The target is a PqqD family protein from Lachnospiraceae, possibly just one domain of it.

Target sequence: MGRKKEKKENYLDYVFMKNPAYAWKEKEDGLVCLIIEWKGFYHWLAQKVFHRPKQSEIAMDALGSFVWKQLDGKRDMHEVAELVKQEFGEKADPVYERLIKFVEIMRDNKFVLLKEERKDA

Starting nanobody, numbered sequentially along the chain: QVQLVESGGALVQPGGSLRLSCAASGFTIRNAGLRWYRQAPGKEREWVAGMIRGTGRTSYEDSVKGRFTISRDDARNTVYLQMNSLKPEDTAVYYCNVFTDRRYWGQGTQVTVSS

Structure prediction before any mutation:
């Protein structure tokens, strides 16, 4: 039920930016990793008492890495989709569904932020 | 005053052609993303064609690919949609959309394809 608003038209007009709360790095092979720092008293306690790592990394595949690098707060998903087609050709198919799914996951986890509402009036 | 004005919509027979125009005033379409949408009666507005800024790469919805062509004239500050081999299912109000740092919409122009 909640997935009906995932129509191609709804997402393709959206503009996303990277959430500046999360650092990221590009590895030598061009793949992106997000870096998540655990902060606060409870995370401090976990680090000191339970020896949990201070940060975690989330690795992305080639498609996700490329998309991530294009999310600049200026391009909409129409533009990102065309850049993906140019970079990967048929390997990206079905490009719109894959792009929307990736961005939806990143948005749900707050790794990217919606900058502009789809409906202008 | 910022404005987009579509024109060129008409009643045509199946197999006919139309050229839609979208004249922008109050801002430039240079280095803007250019799009055409359409809305048929009782349906949601859908994307039809686009031209991204920078490279100018064009893209089309599957049902119009090979029949429709988006283009631009920066000197006239105008976006075009050439529509060939028109079908009854192309009947809709067509909207121009220009994307810069914000999004501009036109008022729409009616295209009707009927015998």
């Amino acid at each position: 039920m909640g997935r009906k608003k995932e129509k191609k038209e709804n997402y393709l007009d959206y503009v996303f930016m990277k959430n500046p709360a999360y650092a990221w790095k590009e590895k030598e092979d061009g793949l992106v990793c997000l870096i998540i720092e655990w902060k606060g008293f409870y995370h401090w306690l976990a680090q000191k008492v339970f020896h949990r790592p201070k940060q975690s990394e989330i690795a992305m595949d080639a498609l996700g890495s490329f998309v991530w690098k294009q999310l600049d707060g200026k391009r909409d998903m129409h533009e990102v989709a065309e850049l993906v087609k140019q970079e990967f050709g048929e390997k990206a198919d079905p490009v719109y569904e894959r792009l929307i799914k990736f961005v939806e996951i990143m948005r749900d986890n707050k790794f990217v932020l919606l900058k502009e509402e789809r409906k202008d009036a | 005053q910022v404005q987009l004005v579509e024109s060129g919509g008409a009643l045509v027979q199946p197999g006919g052609s139309l050229r839609l125009s979208c004249a922008a005033s109050g801002f430039t379409i240079r280095n803007a993303g250019l799009r055409w949408y359409r809305q048929a009666p009782g349906k949601e507005r859908e994307w039809v064609a686009g031209m991204i800024r920078g490279t100018g790469r064009t893209s089309y919805e599957d049902s119009v690919k090979g029949r429709f062509t988006i283009s631009r004239d920066d000197a006239r500050n105008t976006v075009y949609l050439q529509m060939n081999s028109l079908k009854p299912e192309d009947t809709a109000v067509y909207y121009c959309n220009v994307f810069t740092d914000r999004r501009y919409w036109g008022q729409g122009t009616q295209v009707t394809v009927s015998s």

Every structure here, and every gain, loss or tie in binding, is a computed estimate rather than a measurement.

What happens when the binder receives Arg53→Tyr in CDR2 and Arg102→Thr in CDR3?

Prediction: Arg53→Tyr/Arg102→Thr is predicted to bind worse than the parent, the best design so far. The parent's Arg53 forms a salt bridge with target Glu79, which tyrosine cannot do, while Arg102 has no lasting contact. The mutant cannot be placed reliably on the target and is set aside.

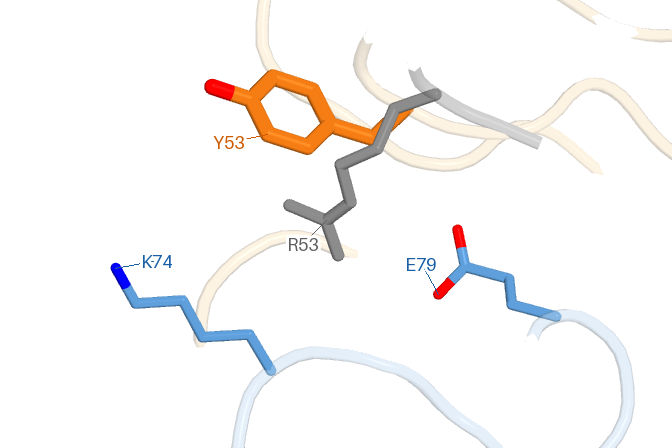
Arg53→Tyr near Lys74 and Glu79, with the old side chain gray, the new one orange and target residues blue. The close-ups each come from a single predicted structure, whose polar contacts are dashed; the discussion ignores those that don't recur across predictions.

How does Arg53→Tyr fare alone?

Prediction: It too is predicted to bind worse, again with an uncertain pose. This change is enough to cause a loss, which suggests that the parent relies on the charge pair with Glu79, on a target helix.

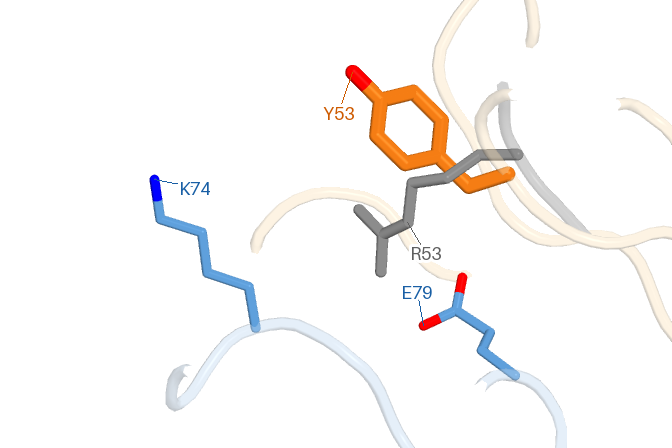
Arg53→Tyr laid onto the parent's pose, near target Lys74 and Glu79.

What about Arg35→Gln, in CDR1?

Prediction: Worse binding is predicted. Binder Arg35 forms salt bridges with both Asp76 and Glu79 of the target and rests against its His78. Glutamine can hydrogen-bond but has no charge to offer these acids, a likely reason that no clear pose emerges.

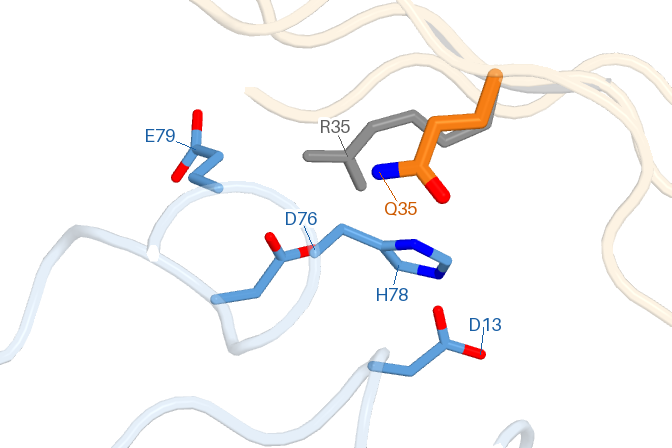
Arg35→Gln laid onto the parent's pose, near target Asp13, Asp76, His78 and Glu79.

Does Arg102→Thr make a difference by itself?

Prediction: This mutant is predicted to bind about as well as the parent. Neither side chain touches the target consistently, so there seems little to gain or lose. The parent keeps Arg102.

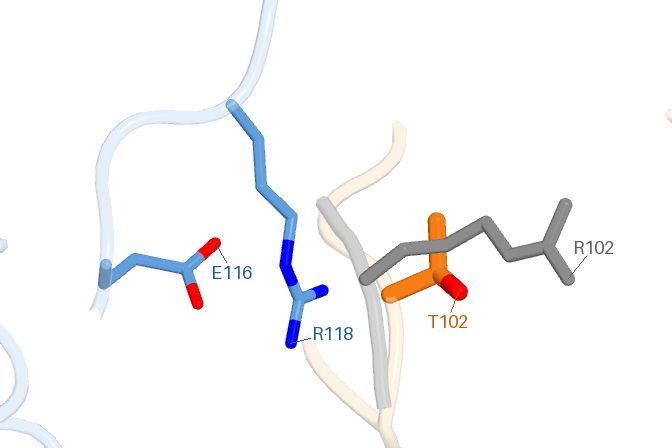
Arg102→Thr near target Glu116 and Arg118.

What follows from Gly33→Asp/Arg103→Lys, in CDR1 and CDR3?

Prediction: The pair is predicted to bind worse, and its pose is unresolved. Binder Gly33 only grazes target Glu79, and aspartate would put a like charge beside it. Binder Arg103 forms salt bridges with target Asp13 and Asp76 and hydrogen-bonds to the Asp13 backbone, a spread of contacts that lysine's smaller tip may not cover. Either change could be responsible.

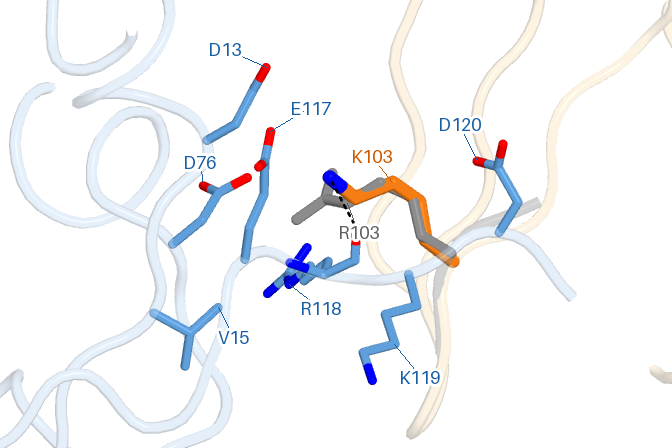
Arg103→Lys, with target residues including Asp13, Val15 and Asp76.

How does the binder respond to Arg57→Val/Phe99→Tyr, in CDR2 and CDR3?

Prediction: It is predicted to bind worse, with no dependable pose. Valine gives up Arg57's salt bridge to target Glu82 and is probably too short to reach Gln86 as arginine does. Tyrosine adds a hydroxyl to a ring that lies against target Val15 and Asp76. The two effects cannot be separated.

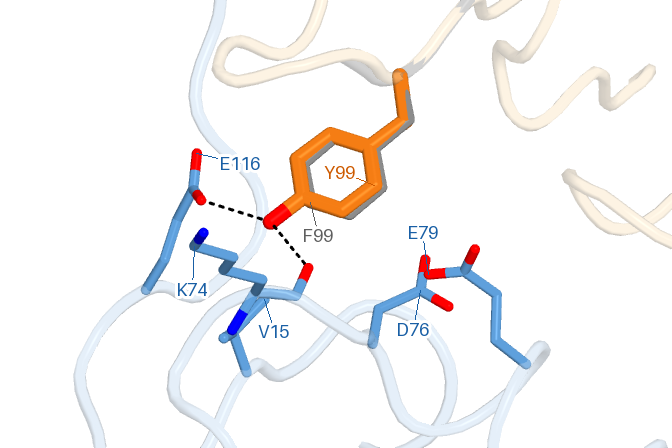
Phe99→Tyr, with target residues including Val15, Lys74 and Asp76.

What does Arg35→Asn do?

Prediction: Like the glutamine mutant, it is predicted to bind worse and cannot be placed with confidence. Asparagine is neutral and shorter still, supporting the idea that target Asp76 and Glu79 need a positive charge within reach.

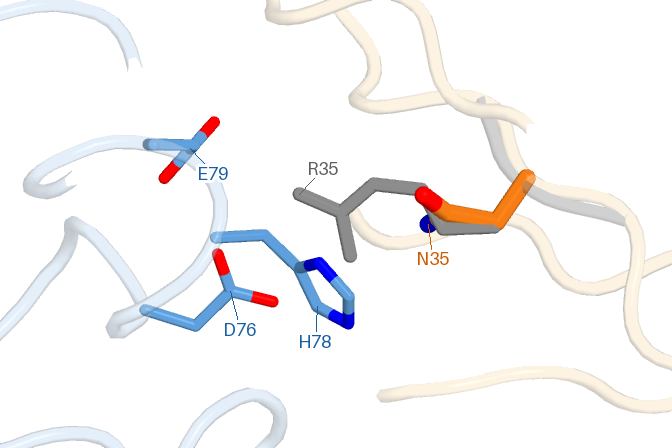
Arg35→Asn laid onto the parent's pose, near target Asp76, His78 and Glu79.

Suppose Ser59→Leu, in CDR2, accompanies Arg103→Lys?

Prediction: This combination is predicted to bind worse, and its placement is unclear. Leucine cannot make Ser59's hydrogen bond to target Glu82, and lysine may again fall short at target Asp13 and Asp76. Both Lys103 mutants lose ground, but each carries a second plausible cause.

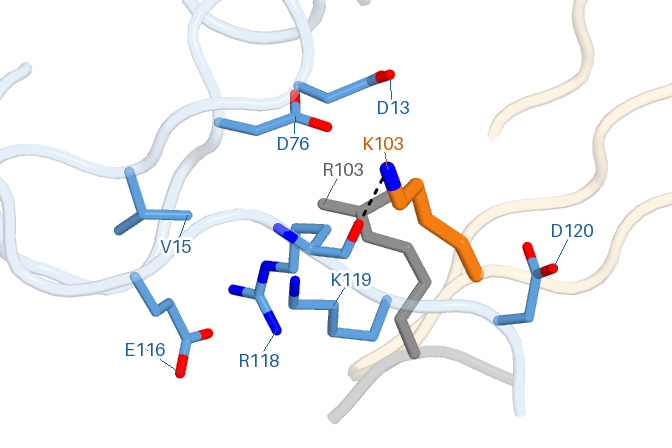
Arg103→Lys, with target residues including Asp13, Asp76 and Arg118.

Where does Arg35→Tyr/Phe99→Leu lead?

Prediction: To a mutant that is predicted to bind worse and has no settled pose. Tyrosine removes the charge facing target Asp76 and Glu79, while leucine shrinks the side chain against Val15 and Asp76. The earlier results at binder position 35 make the lost charge a sufficient explanation, so little is learned about leucine.

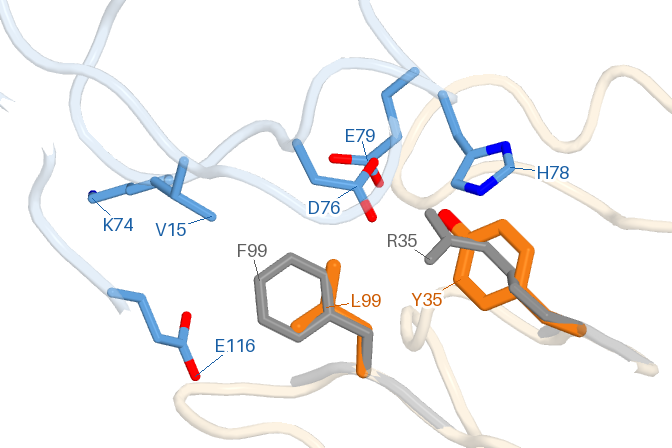
Arg35→Tyr/Phe99→Leu laid onto the parent's pose, with target residues including Val15, Asp76 and Glu79.

And Arg57→Lys/Phe99→Met?

Prediction: Binding is predicted to be worse. In principle, lysine could keep the salt bridge to target Glu82, and methionine could offer Val15 a nonpolar surface. Yet no trustworthy pose is found, and the parent's contacts do not reveal why. All of these mutants are left behind.

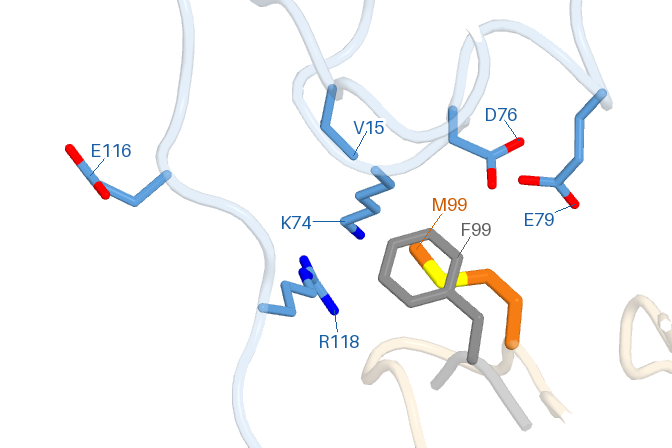
Phe99→Met, with target residues including Val15, Asp76 and Glu79.

What comes of pairing Arg53→Tyr with Phe99→Leu?

Prediction: This mutant is predicted to bind better and becomes the parent. The binder shifts on the target. Tyr53 gives up the salt bridge to Glu79, lies against the target's loop residues Lys74 and Arg75, and makes backbone hydrogen bonds with Arg75 and Glu79. Leu99 keeps contact with target Asp76 but leaves Val15. Elsewhere, binder Arg102 now meets target Arg118, while binder Tyr37 loses its hydrogen bond to His78 and Ile52 its contact with Glu82.

Tyrosine alone was a loss, so the smaller residue at position 99 may permit a pose in which the ring can rest on the long lysine and arginine side chains. Leucine is never tested alone, leaving its own contribution unknown.

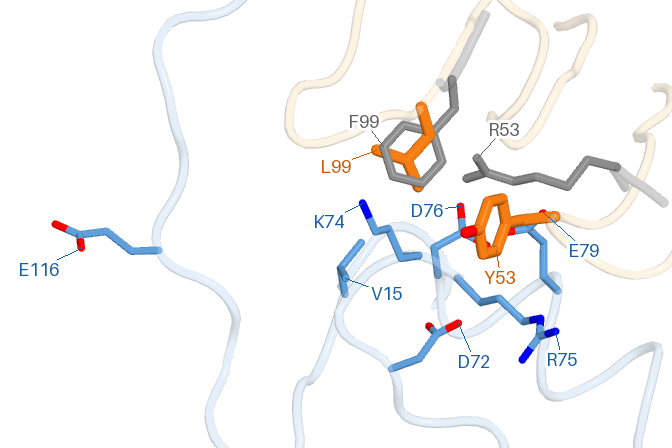
Arg53→Tyr/Phe99→Leu, with target residues including Lys74, Arg75, Asp76 and Glu79.

How does this parent take Asp101→Asn/Arg103→Pro, both in CDR3?

Prediction: The mutant is predicted to bind far worse, with no credible pose. Proline removes Arg103's salt bridge to target Asp76 and its hydrogen bond to the Asp13 backbone, and it constrains the loop. Asparagine neutralizes Asp101, which brushes target Arg118. Both changes may contribute.

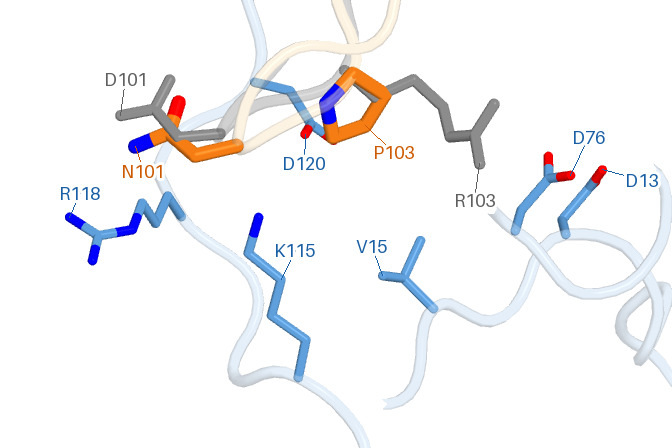
Asp101→Asn/Arg103→Pro laid onto the parent's pose, with target residues including Asp13, Asp76 and Arg118.

What is the effect of Gly33→Thr/Gly54→Phe, in CDR1 and CDR2?

Prediction: Much worse binding is predicted, and the pose becomes uncertain. The binder's glycines lightly touch target Glu79 and Arg75, respectively. A branched threonine or bulky phenylalanine could crowd those spots or strain a loop, though which change matters is unknown.

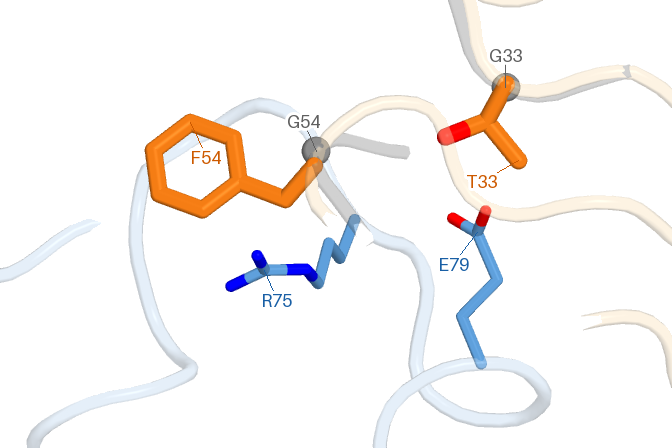
Gly33→Thr/Gly54→Phe laid onto the parent's pose, near target Arg75 and Glu79.

What if the changes are Arg35→His/Thr55→Gln, again in CDR1 and CDR2?

Prediction: This mutant is predicted to bind far worse and lacks a reliable placement. Histidine is short and mostly uncharged at neutral pH, so it probably cannot replace Arg35's salt bridges to target Asp76 and Glu79. Glutamine may also disturb the contact that Thr55 makes with target Leu83.

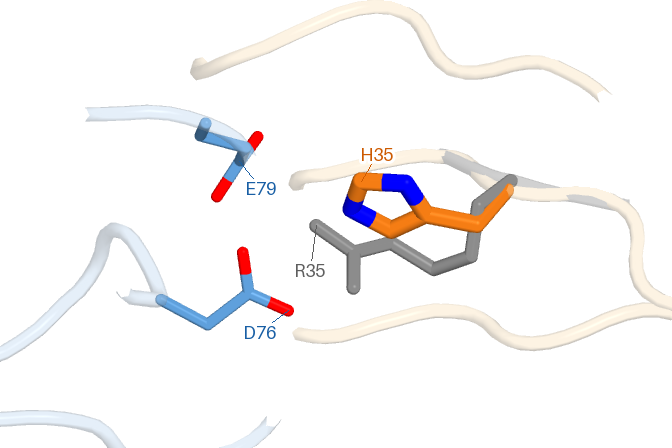
Arg35→His laid onto the parent's pose, near target Asp76 and Glu79.

How does the single change Asp101→Tyr turn out?

Prediction: It is predicted to bind much worse, with no convincing pose. Binder Asp101 has only a glancing contact with target Arg118, which does not explain so large a loss. Its negative charge may matter beside that arginine, or a ring may not fit the loop.

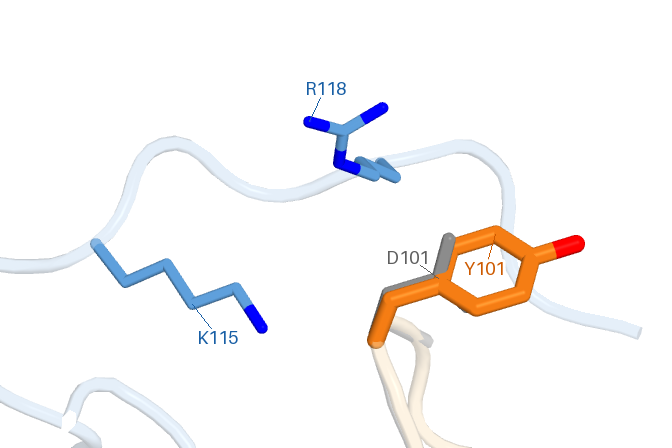
Asp101→Tyr laid onto the parent's pose, near target Lys115 and Arg118.

What does Gly33→Ser/Tyr104→Met, in CDR1 and CDR3, bring?

Prediction: The pair is predicted to bind better, and both changes pass into the new parent. Ser33 hydrogen-bonds to target Glu79, which glycine hardly reached. Tyr104 lay against target Ala121, whereas Met104 just skims Asp120. A small, unbranched hydrogen-bond donor seems well suited to Glu79, but neither change is isolated, so the credit stays with the pair.

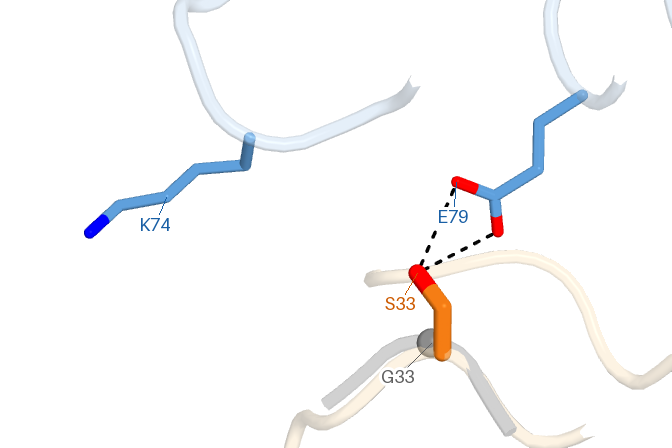
Gly33→Ser near target Lys74 and Glu79.

What happens with Arg35→Lys?

Prediction: This mutant is predicted to bind far better and takes over as the parent. Lys35 keeps the salt bridge to target Asp76 and still rests against Glu79, trading the salt bridge there for a hydrogen bond to His78. Binder Asp101 also settles against target Arg118, with a hydrogen bond between their backbones.

Unlike the other replacements at position 35, lysine remains fully charged. Its compact tip may fit this site better than arginine's, especially with Ser33 already engaging Glu79.

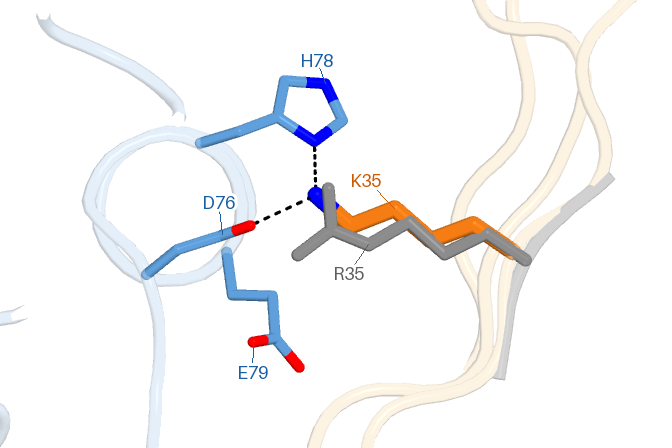
Arg35→Lys near target Asp76, His78 and Glu79.

And what of Ser33→Lys/Lys35→Asn?

Prediction: Far worse binding is predicted, with the pose in doubt. The changes remove Ser33's hydrogen-bonding hydroxyl beside target Glu79 and Lys35's charge beside Asp76. A lysine two positions away does not compensate, perhaps because it is misplaced or too large. The parent stays.

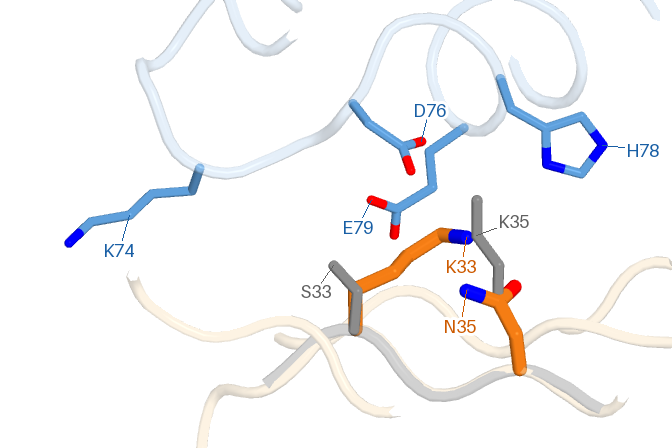
Ser33→Lys/Lys35→Asn laid onto the parent's pose, near target Lys74, Asp76, His78 and Glu79.

How does Leu99→Pro compare with the parent?

Prediction: It is predicted to bind far worse, and no firm pose is obtained. Proline lacks the reach that lets leucine lie against target Asp76. It also has no backbone NH and could distort CDR3, which holds several other contact residues. Leucine is retained.

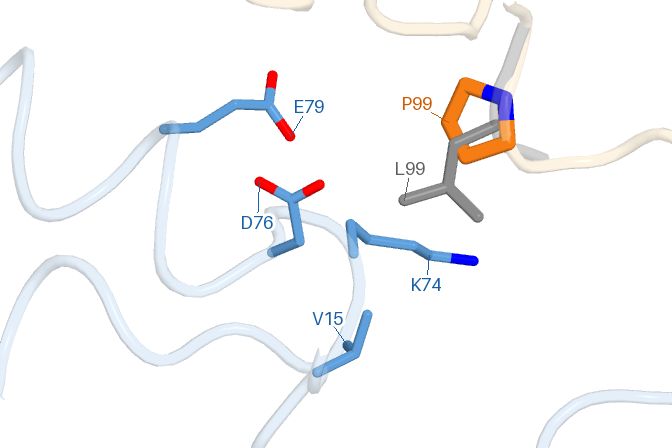
Leu99→Pro laid onto the parent's pose, near target Val15, Lys74, Asp76 and Glu79.

The best design overall carries Gly33→Ser/Arg35→Lys/Arg53→Tyr/Phe99→Leu/Tyr104→Met. It is predicted to bind far better than the starting nanobody, although confidence in its modelled interface is only moderate.

Final sequence: QVQLVESGGALVQPGGSLRLSCAASGFTIRNASLKWYRQAPGKEREWVAGMIYGTGRTSYEDSVKGRFTISRDDARNTVYLQMNSLKPEDTAVYYCNVLTDRRMWGQGTQVTVSS

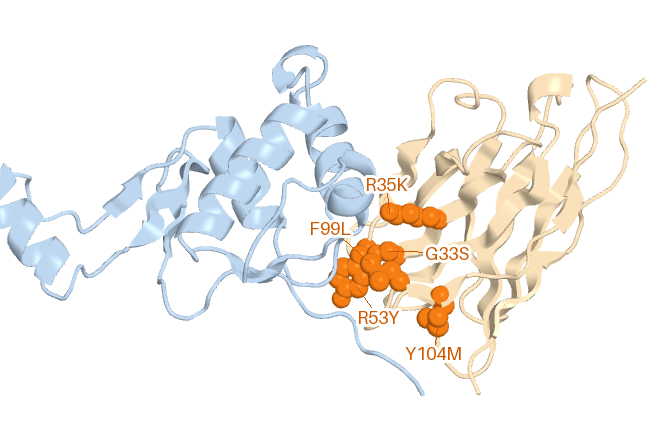
The final complex, with the target pale blue, the binder pale orange and side chains that differ from the start as orange spheres.

The predictions favor a binder that meets the target's acidic Asp76 and Glu79 with well-placed positive charge and hydrogen bonds. At binder position 35 that means a long, positive side chain, with lysine preferred in the final setting. Position 33 appears to suit a small donor such as serine. Tyrosine at 53, against target Lys74 and Arg75, is favored together with leucine at 99, against Asp76.

In the final model, the binder's CDR3 holds one side of the site: Arg103 forms salt bridges with target Asp13 and Asp76, Asp101 with Arg118, and Arg102 with Asp120. On the other side, binder Trp47, Ile52 and Ser59 cover the target's helical His78, Glu79, Glu82 and Leu83, and the backbone of binder Thr58 hydrogen-bonds to Gln86.

The predictions argue against neutral residues at binder position 35, tyrosine at 101, proline at 99, and tyrosine at 53 while Phe99 remains. On the weaker evidence of paired changes, they also favor keeping Gly54, Arg57, Ser59 and Arg103, and avoiding acidic, branched or long side chains at position 33.